Client: The target is a viral A-type inclusion protein from Lewinellaceae, possibly one domain of it: MKFLYLFSLMLLLTACGNAESDAADSAEERAVTAAQEAAYSSMMEGHDRVMDQMGQITQAQRTITEQLTTGGHGEDYRELLLAANEQLEDADDAMMAWMNGHRPLDELRANMKEEEIMNFIRERTRAIADVEADIKTSLANAEQILTNEDHEHMDGDDHNH

The starting design is a 63-residue minibinder: SMEELEKRLEELEAEIKAIFDAVAQVRKEGGDSKDAKEEVRALFWKYKDVIQAHKQTLKKKRA

Folding the sequences together gives this model.
């Protein structure tokens, strides 16, 4: 009786020790998992913000192409339209490249160590912020150029040098 | 033909509008839920294909 209780108690102590170590390991794994999910979520919020602006890129390029097709502009204004359109296209290409490099978190977890996952997400977060800046700059430039179109038309009517 | 290119642009722009209308509706119904965000992102991936077609059509019209 007493020997069987001591043996059972040793087994319980071993199980409790294993359970305590397993609980600590599980808590660390949950913390790592949560940190990865928070970082990945923040990166994807950047993606979503950029994607919300992509319709504006499309519309700006359509408007510039219509202006270039219909004509009636001086050569200097036409060069500004071409440059603005190229900047918009480069910003669009940067977003498409970012999307082509996208890897779901489950894939990262299957193929990378913890530090590699966090470095990848950090780099991707910086890259999407750079894309957002390119898009905003290209849209602001296009808007400025397209808003000034009326001045070019009025001056252009009388300029034939 | 230039008329066919213009009609194609209009169709692609209607698709783009429909995608962003769908994004707005998903957000209205699902807010910031995980399911709503995933559905919005699926629409953004569809947009990626549509914008590539629109870009190519614009290039043909400028040529």
């Amino acid at each position: 009786m007493k020997f069987l209780y001591l043996f059972s108690l040793m087994l319980l102590l071993t199980a409790c020790g294993n359970a305590e170590s397993d609980a600590a390991d599980s808590a660390e794994e949950r913390a790592v998992t949560a940190a990865q999910e928070a970082a990945y979520s923040s990166m994807m919020e950047g993606h979503d913000r950029v994607m919300d602006q992509m319709g504006q890129i499309t519309q700006a390029q359509r408007t510039i192409t219509e202006q270039l097709t219909t004509g009636g502009h001086g050569e200097d204004y036409r060069e500004l339209l071409l440059a603005a359109n190229e900047q918009l296209e480069d910003a669009d290409d940067a977003m498409m490249a970012w999307m082509n490099g996208h890897r779901p978190l489950d894939e990262l977890r299957a193929n990378m160590k913890e530090e590699e996952i966090m470095n990848f997400i950090r780099e991707r977060t910086r890259a999407i912020a750079d894309v957002e800046a390119d898009i905003k700059t290209s849209l602001a430039n296009a808007e400025q150029i397209l808003t000034n179109e009326d001045h070019e038309h009025m001056d252009g009517d009388d300029h034939n040098h | 033909s230039m008329e066919e290119l213009e009609k194609r642009l209009e169709e692609l722009e209607a698709e783009i509008k429909a995608i962003f209308d769908a994004v707005a509706q998903v957000r209205k119904e699902g807010g910031d839920s995980k399911d709503a965000k995933e559905e919005v992102r699926a629409l953004f991936w569809k947009y990626k294909d549509v914008i590539q077609a629109h870009k190519q059509t614009l290039k043909k019209k400028r040529a």

How does it sit?

Consultant: Two binder helices lie against a largely helical site. The first runs past target Asp52, Gly55, Thr58 and Arg62. The second covers several target methionines and reaches the acidic Glu89, Asp92 and Asp93. All structures and changes in binding here are computed, not measured. Each trial is compared with the reference, the best design so far.

Client: Would changing binder Leu58 to Gly weaken binding?

Consultant: Yes, predicted binding is far weaker. Leu58, in the second helix, rests against target Gln61 and Thr65, and the variant has no reliable pose. Glycine probably costs both that packing and some helix stability.

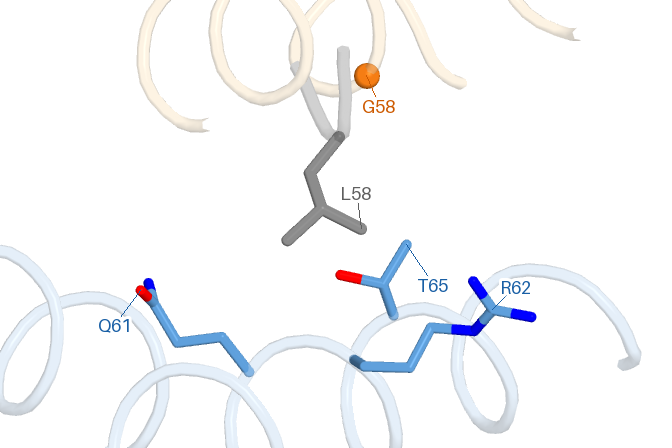
Leu58 to Gly, overlaid on the reference pose near target Gln61, Arg62 and Thr65, with the old side chain gray, the new residue orange and the target blue. The close-ups each come from a single predicted structure, whose polar contacts are dashed; the text counts only contacts that most of the models share.

Client: Do Glu13 to Asp and Arg62 to Leu in the binder improve on the reference?

Consultant: Yes, predicted binding improves greatly, and both carry forward. Asp13 keeps the salt bridge to target Arg62. Binder position 62 trades a salt bridge with target Glu89 for packing on Thr65 and Leu68, while binder His54 gains contact with target Arg62. Leucine plausibly suits that uncharged patch, though neither substitution is tested alone.

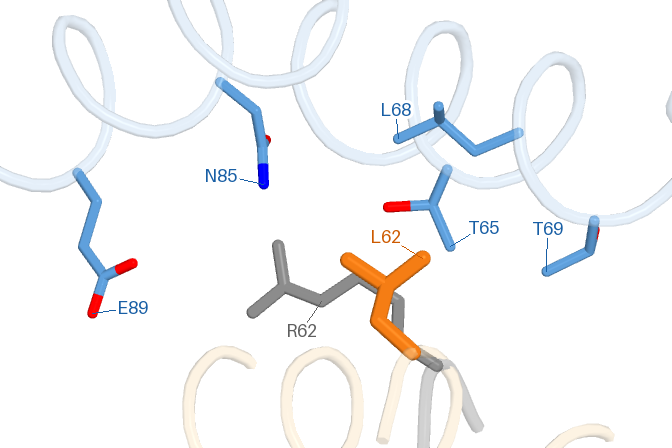
Binder Arg62 to Leu, near target Thr65, Leu68 and Glu89.

Client: Do Arg41 to Tyr and Lys48 to Leu reduce the binder's affinity?

Consultant: Yes, predicted affinity falls sharply. Tyr41 reaches target His47, Met99 and His102 but gives up the salt bridge to Asp48. Leu48 still lies against target Met96 and Met99, without lysine's hydrogen bond to Asn100. The added packing apparently cannot replace these polar links.

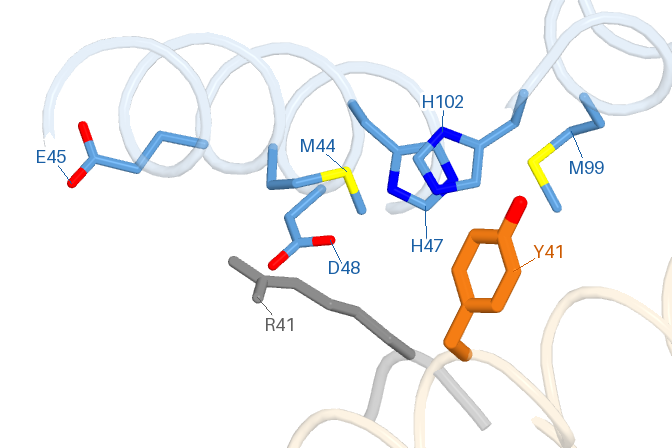
Arg41 to Tyr, near target Met44, His47, Asp48, Met99 and His102.

Client: Would you expect Glu6 to Ile and Phe44 to Gln to help the binder engage?

Consultant: No, they should hinder it. Ile6 loses the salt bridge to target Arg62 and finds no lasting partner. Gln44 still meets target His47 and Met51, adding hydrogen bonds to Asp52 and the Asp48 backbone. Losing the ring, the salt bridge or both may outweigh those bonds.

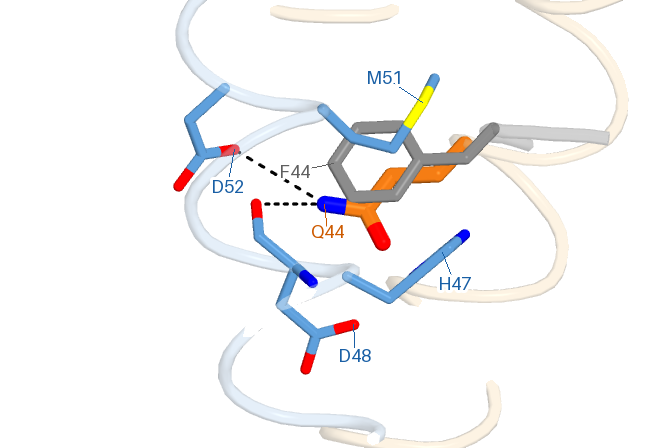
Phe44 to Gln, near target His47, Asp48, Met51 and Asp52.

Client: How does changing binder Arg27 to Asp alter the interaction?

Consultant: The modelled interaction is greatly diminished. Arg27, in the first helix, pairs with target Asp52, and the variant cannot be placed with confidence. Two facing carboxylates would likely repel.

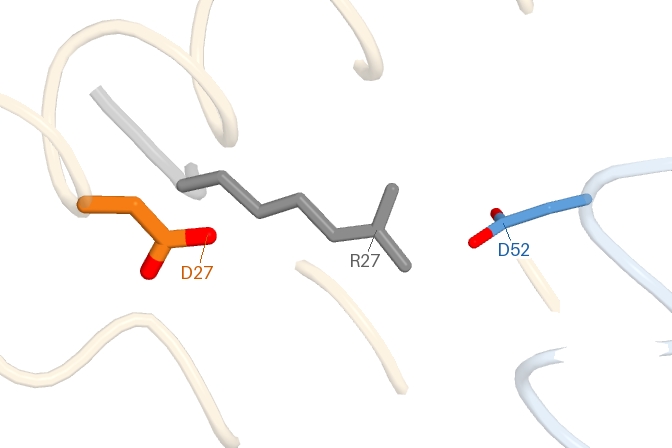
Arg27 to Asp, overlaid on the reference pose near target Asp52.

Client: Would the binder hold less well with Leu58 to His?

Consultant: Yes, it is predicted to bind less well. Histidine only grazes target Thr65, where leucine fits against both Gln61 and Thr65. Binder Leu62 also loses target Leu68. A polar ring seems a poorer fit than leucine here.

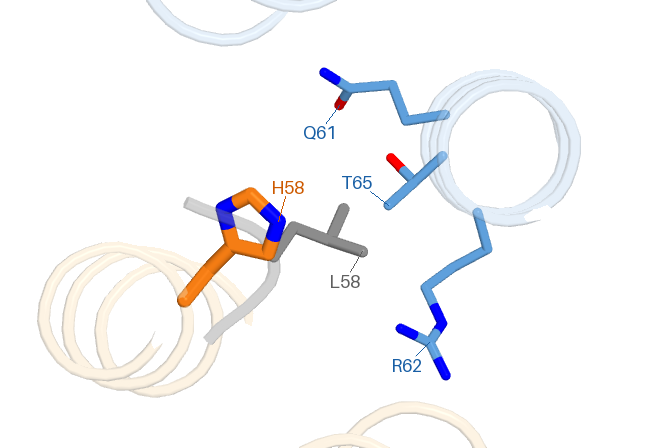
Leu58 to His, near target Gln61, Arg62 and Thr65.

Client: Does the binder beat the reference with Arg41 to Lys and Leu62 to Thr?

Consultant: No, computed binding declines steeply, and no dependable pose emerges. Lysine keeps the charge but may not meet target Met44 and Asp48 as arginine does. Threonine offers target Thr65 and Leu68 less nonpolar surface. Either could be responsible.

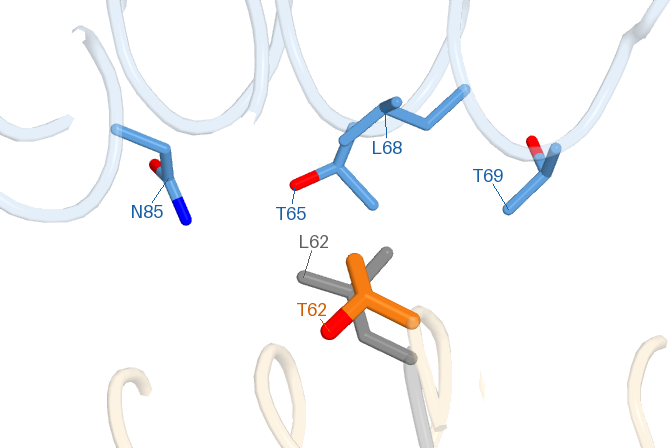
Leu62 to Thr, near target Thr65, Leu68 and Thr69.

Client: Do Ile16 to Lys and Arg27 to Tyr lower the binder's affinity?

Consultant: Yes, expected affinity drops a long way, and the pose is uncertain. In the reference, Ile16 sits against target Thr58 and Arg27 pairs with target Asp52. Putting charge into the first contact while removing it from the second could unseat this helix.

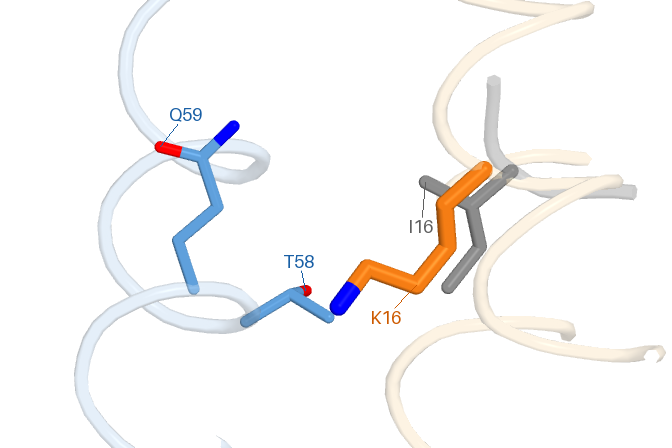
Ile16 to Lys, overlaid on the reference pose near target Thr58 and Gln59.

Client: Should Leu9 to Glu and Arg41 to Asn help the binder engage?

Consultant: No, they are expected to hinder it badly. Position 9 swaps packing on target Arg62 for a salt bridge with it. The short Asn41 merely brushes target Met44, His47 and Asp48, losing arginine's packing and salt bridge. The new charge pair apparently fails to compensate.

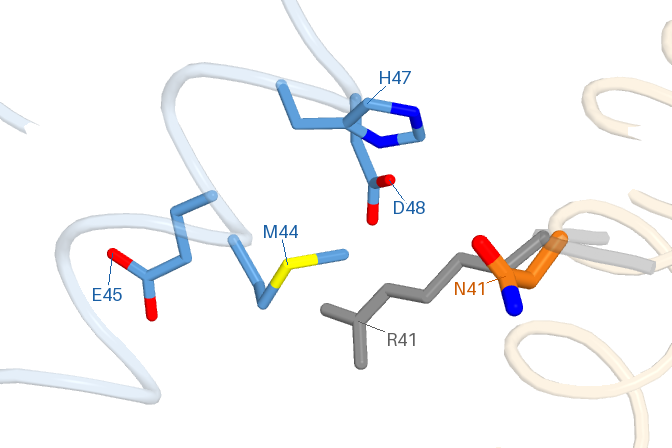
Arg41 to Asn, near target Met44, His47 and Asp48.

Client: What do binder substitutions Leu9 to Arg and Lys48 to Leu do to the interaction?

Consultant: The predicted interaction is much weaker. Arg9 brings positive charge beside target Arg62, and Leu48 again lacks the hydrogen bond to target Asn100. Both trials containing Leu48 fare poorly, but neither isolates it.

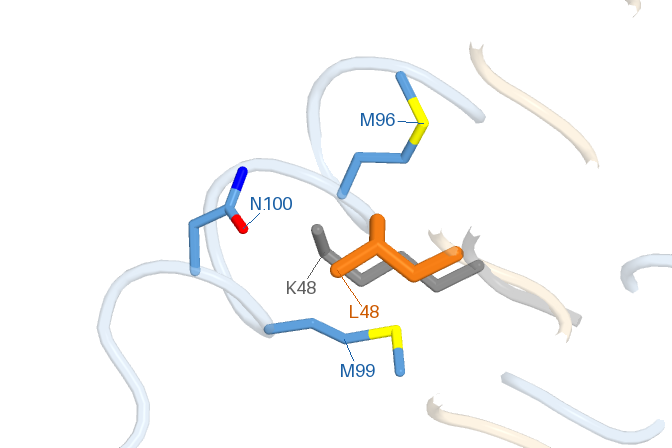
Lys48 to Leu, near target Met96, Met99 and Asn100.

Client: Would Phe44 to Val and Trp45 to Val loosen the binder's hold?

Consultant: Yes, modelled binding is far worse, with no trustworthy pose. Phe44 covers target His47, Asp48 and Met51, while Trp45 covers target Met99 and His102. Valines are probably too small to span this surface, and they favor helices less.

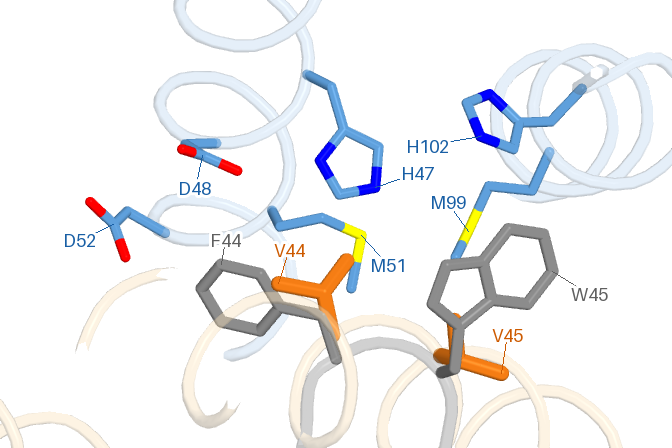
Phe44 to Val and Trp45 to Val, overlaid on the reference pose near target His47, Met51, Met99 and His102.

Client: Compared with the reference, does the binder improve with Leu9 to Val and Ile51 to Val?

Consultant: Yes, predicted binding improves, making this the new reference. Val9 still touches target Arg62, and Val51 keeps target Met96 but leaves Thr58. Binder Asp13 and His54 also stop packing against target Arg62. The contacts do not explain the gain.

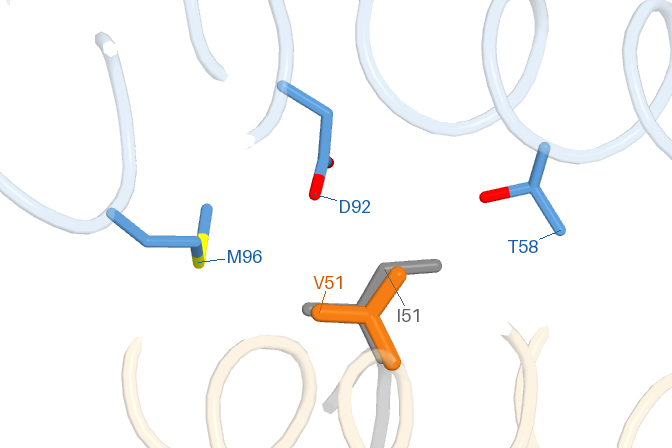
Ile51 to Val, near target Thr58, Asp92 and Met96.

Client: Does Lys61 to Ile reduce the binder's affinity?

Consultant: No, computed affinity is about the same, so lysine stays. Both side chains lean on target Thr65, suggesting that the charge matters little here.

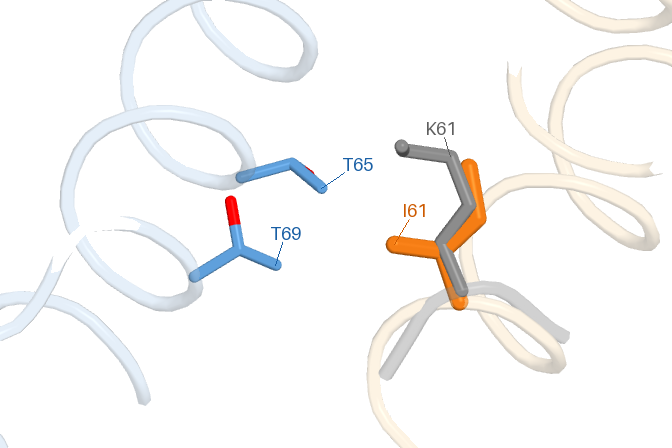
Lys61 to Ile, near target Thr65 and Thr69.

Client: Would you expect Phe44 to His to help the binder?

Consultant: No, predicted engagement is essentially unaffected, and phenylalanine stays. Histidine meets the same target residues, His47, Asp48 and Met51. A flat ring may be what this position needs.

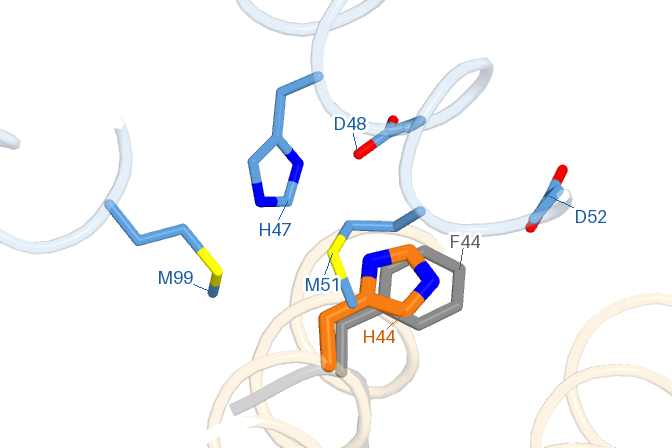
Phe44 to His, near target His47, Asp48 and Met51.

Client: How do Glu10 to Ser and Lys48 to Arg in the binder alter the interaction?

Consultant: The modelled interaction hardly changes, and neither is kept. Position 10 only skims target Arg62 either way. Arg48 preserves the packing on target Met96 and Met99 and the hydrogen bond to Asn100, presumably because it also has a long stem and a donor tip.

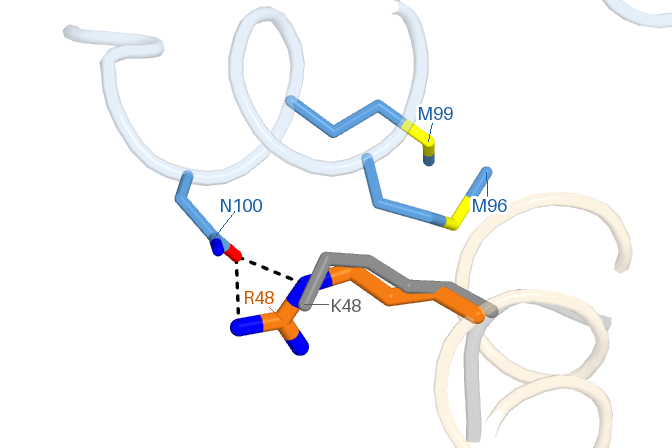
Lys48 to Arg, near target Met96, Met99 and Asn100.

Client: Would the binder do less well with Tyr47 to Leu?

Consultant: No, it is predicted to bind better and becomes the reference. Tyrosine touches target Met51, Met54 and Met96 and hydrogen bonds to the Met54 backbone, whereas leucine keeps only Met51. Elsewhere, binder Asp13 gains a hydrogen bond to target Gln59 and packing on Arg62, and binder Phe20 shifts from target Met54 to Asp52. The smaller side chain may let the first helix settle more favorably.

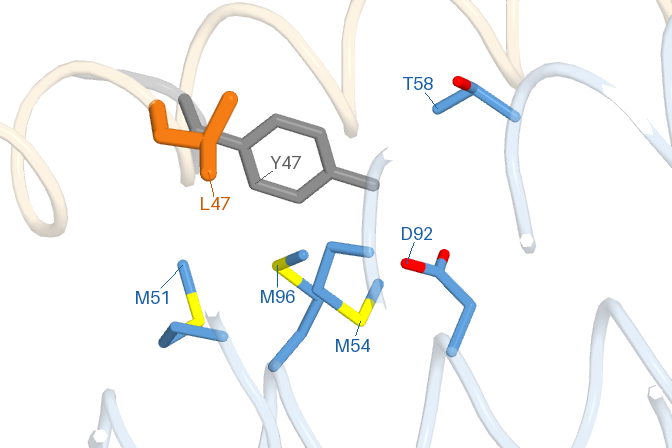
Tyr47 to Leu, near target Met51, Met54 and Met96.

Client: Do Lys48 to Trp and Leu62 to Tyr improve the binder over that reference?

Consultant: No, predicted binding declines. Trp48 contacts target Met51, Met95, Met96 and Met99 but loses the Asn100 hydrogen bond. Tyr62 keeps target Thr65 without Leu68, and binder Val51 loses target Met96. The extra bulk may disturb the neighboring fit.

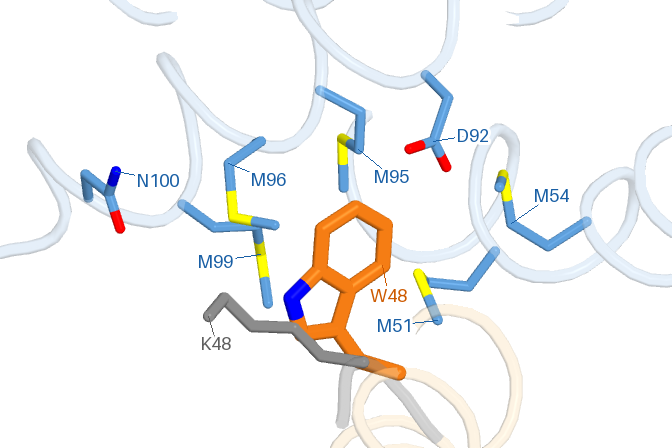
Lys48 to Trp, near target Met51, Met95, Met96, Met99 and Asn100.

Client: Does Arg41 to His cost the binder affinity?

Consultant: No, expected affinity is on a par, and arginine stays. His41 still rests on target Met44 and replaces the Asp48 salt bridge with a hydrogen bond. A well-placed polar link may therefore be enough.

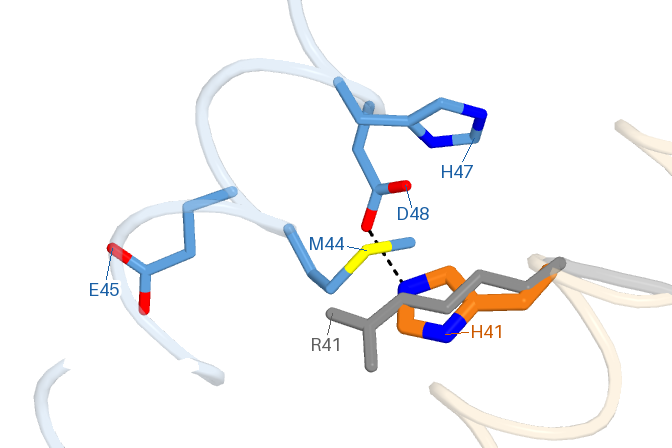
Arg41 to His, near target Met44 and Asp48.

Client: Which design is best overall?

Consultant: It carries Leu9 to Val, Glu13 to Asp, Tyr47 to Leu, Ile51 to Val and Arg62 to Leu. Its interface is confidently modelled, and its predicted binding is far better than the starting design's. Its sequence is: SMEELEKRVEELDAEIKAIFDAVAQVRKEGGDSKDAKEEVRALFWKLKDVVQAHKQTLKKKLA

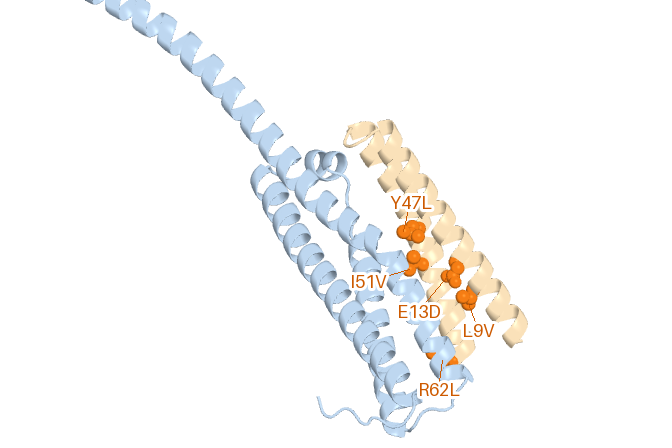
The final complex, with the target pale blue, the binder pale orange and side chains that differ from the start as orange spheres.

Client: What does this target want from a binder?

Consultant: The predictions favor nonpolar packing supported by specific polar links. The clearest cases are binder Leu58 against target Gln61 and Thr65, and binder Arg27 opposite target Asp52. Leucine also outperforms tyrosine at binder position 47.

With less certainty, since many substitutions come in pairs, they favor rings at binder positions 44 and 45, valines at 9 and 51, and leucine at 62. Binder position 41 suits arginine or histidine bonding to target Asp48, position 48 suits lysine or arginine reaching across the methionines to target Asn100, and position 13 suits an acid facing target Arg62.

They argue against placing like charges beside target Asp52 or Arg62, shrinking the binder's aromatic pair, putting glycine or histidine at binder position 58, and giving up the bonds to target Asp48 and Asn100 for more bulk.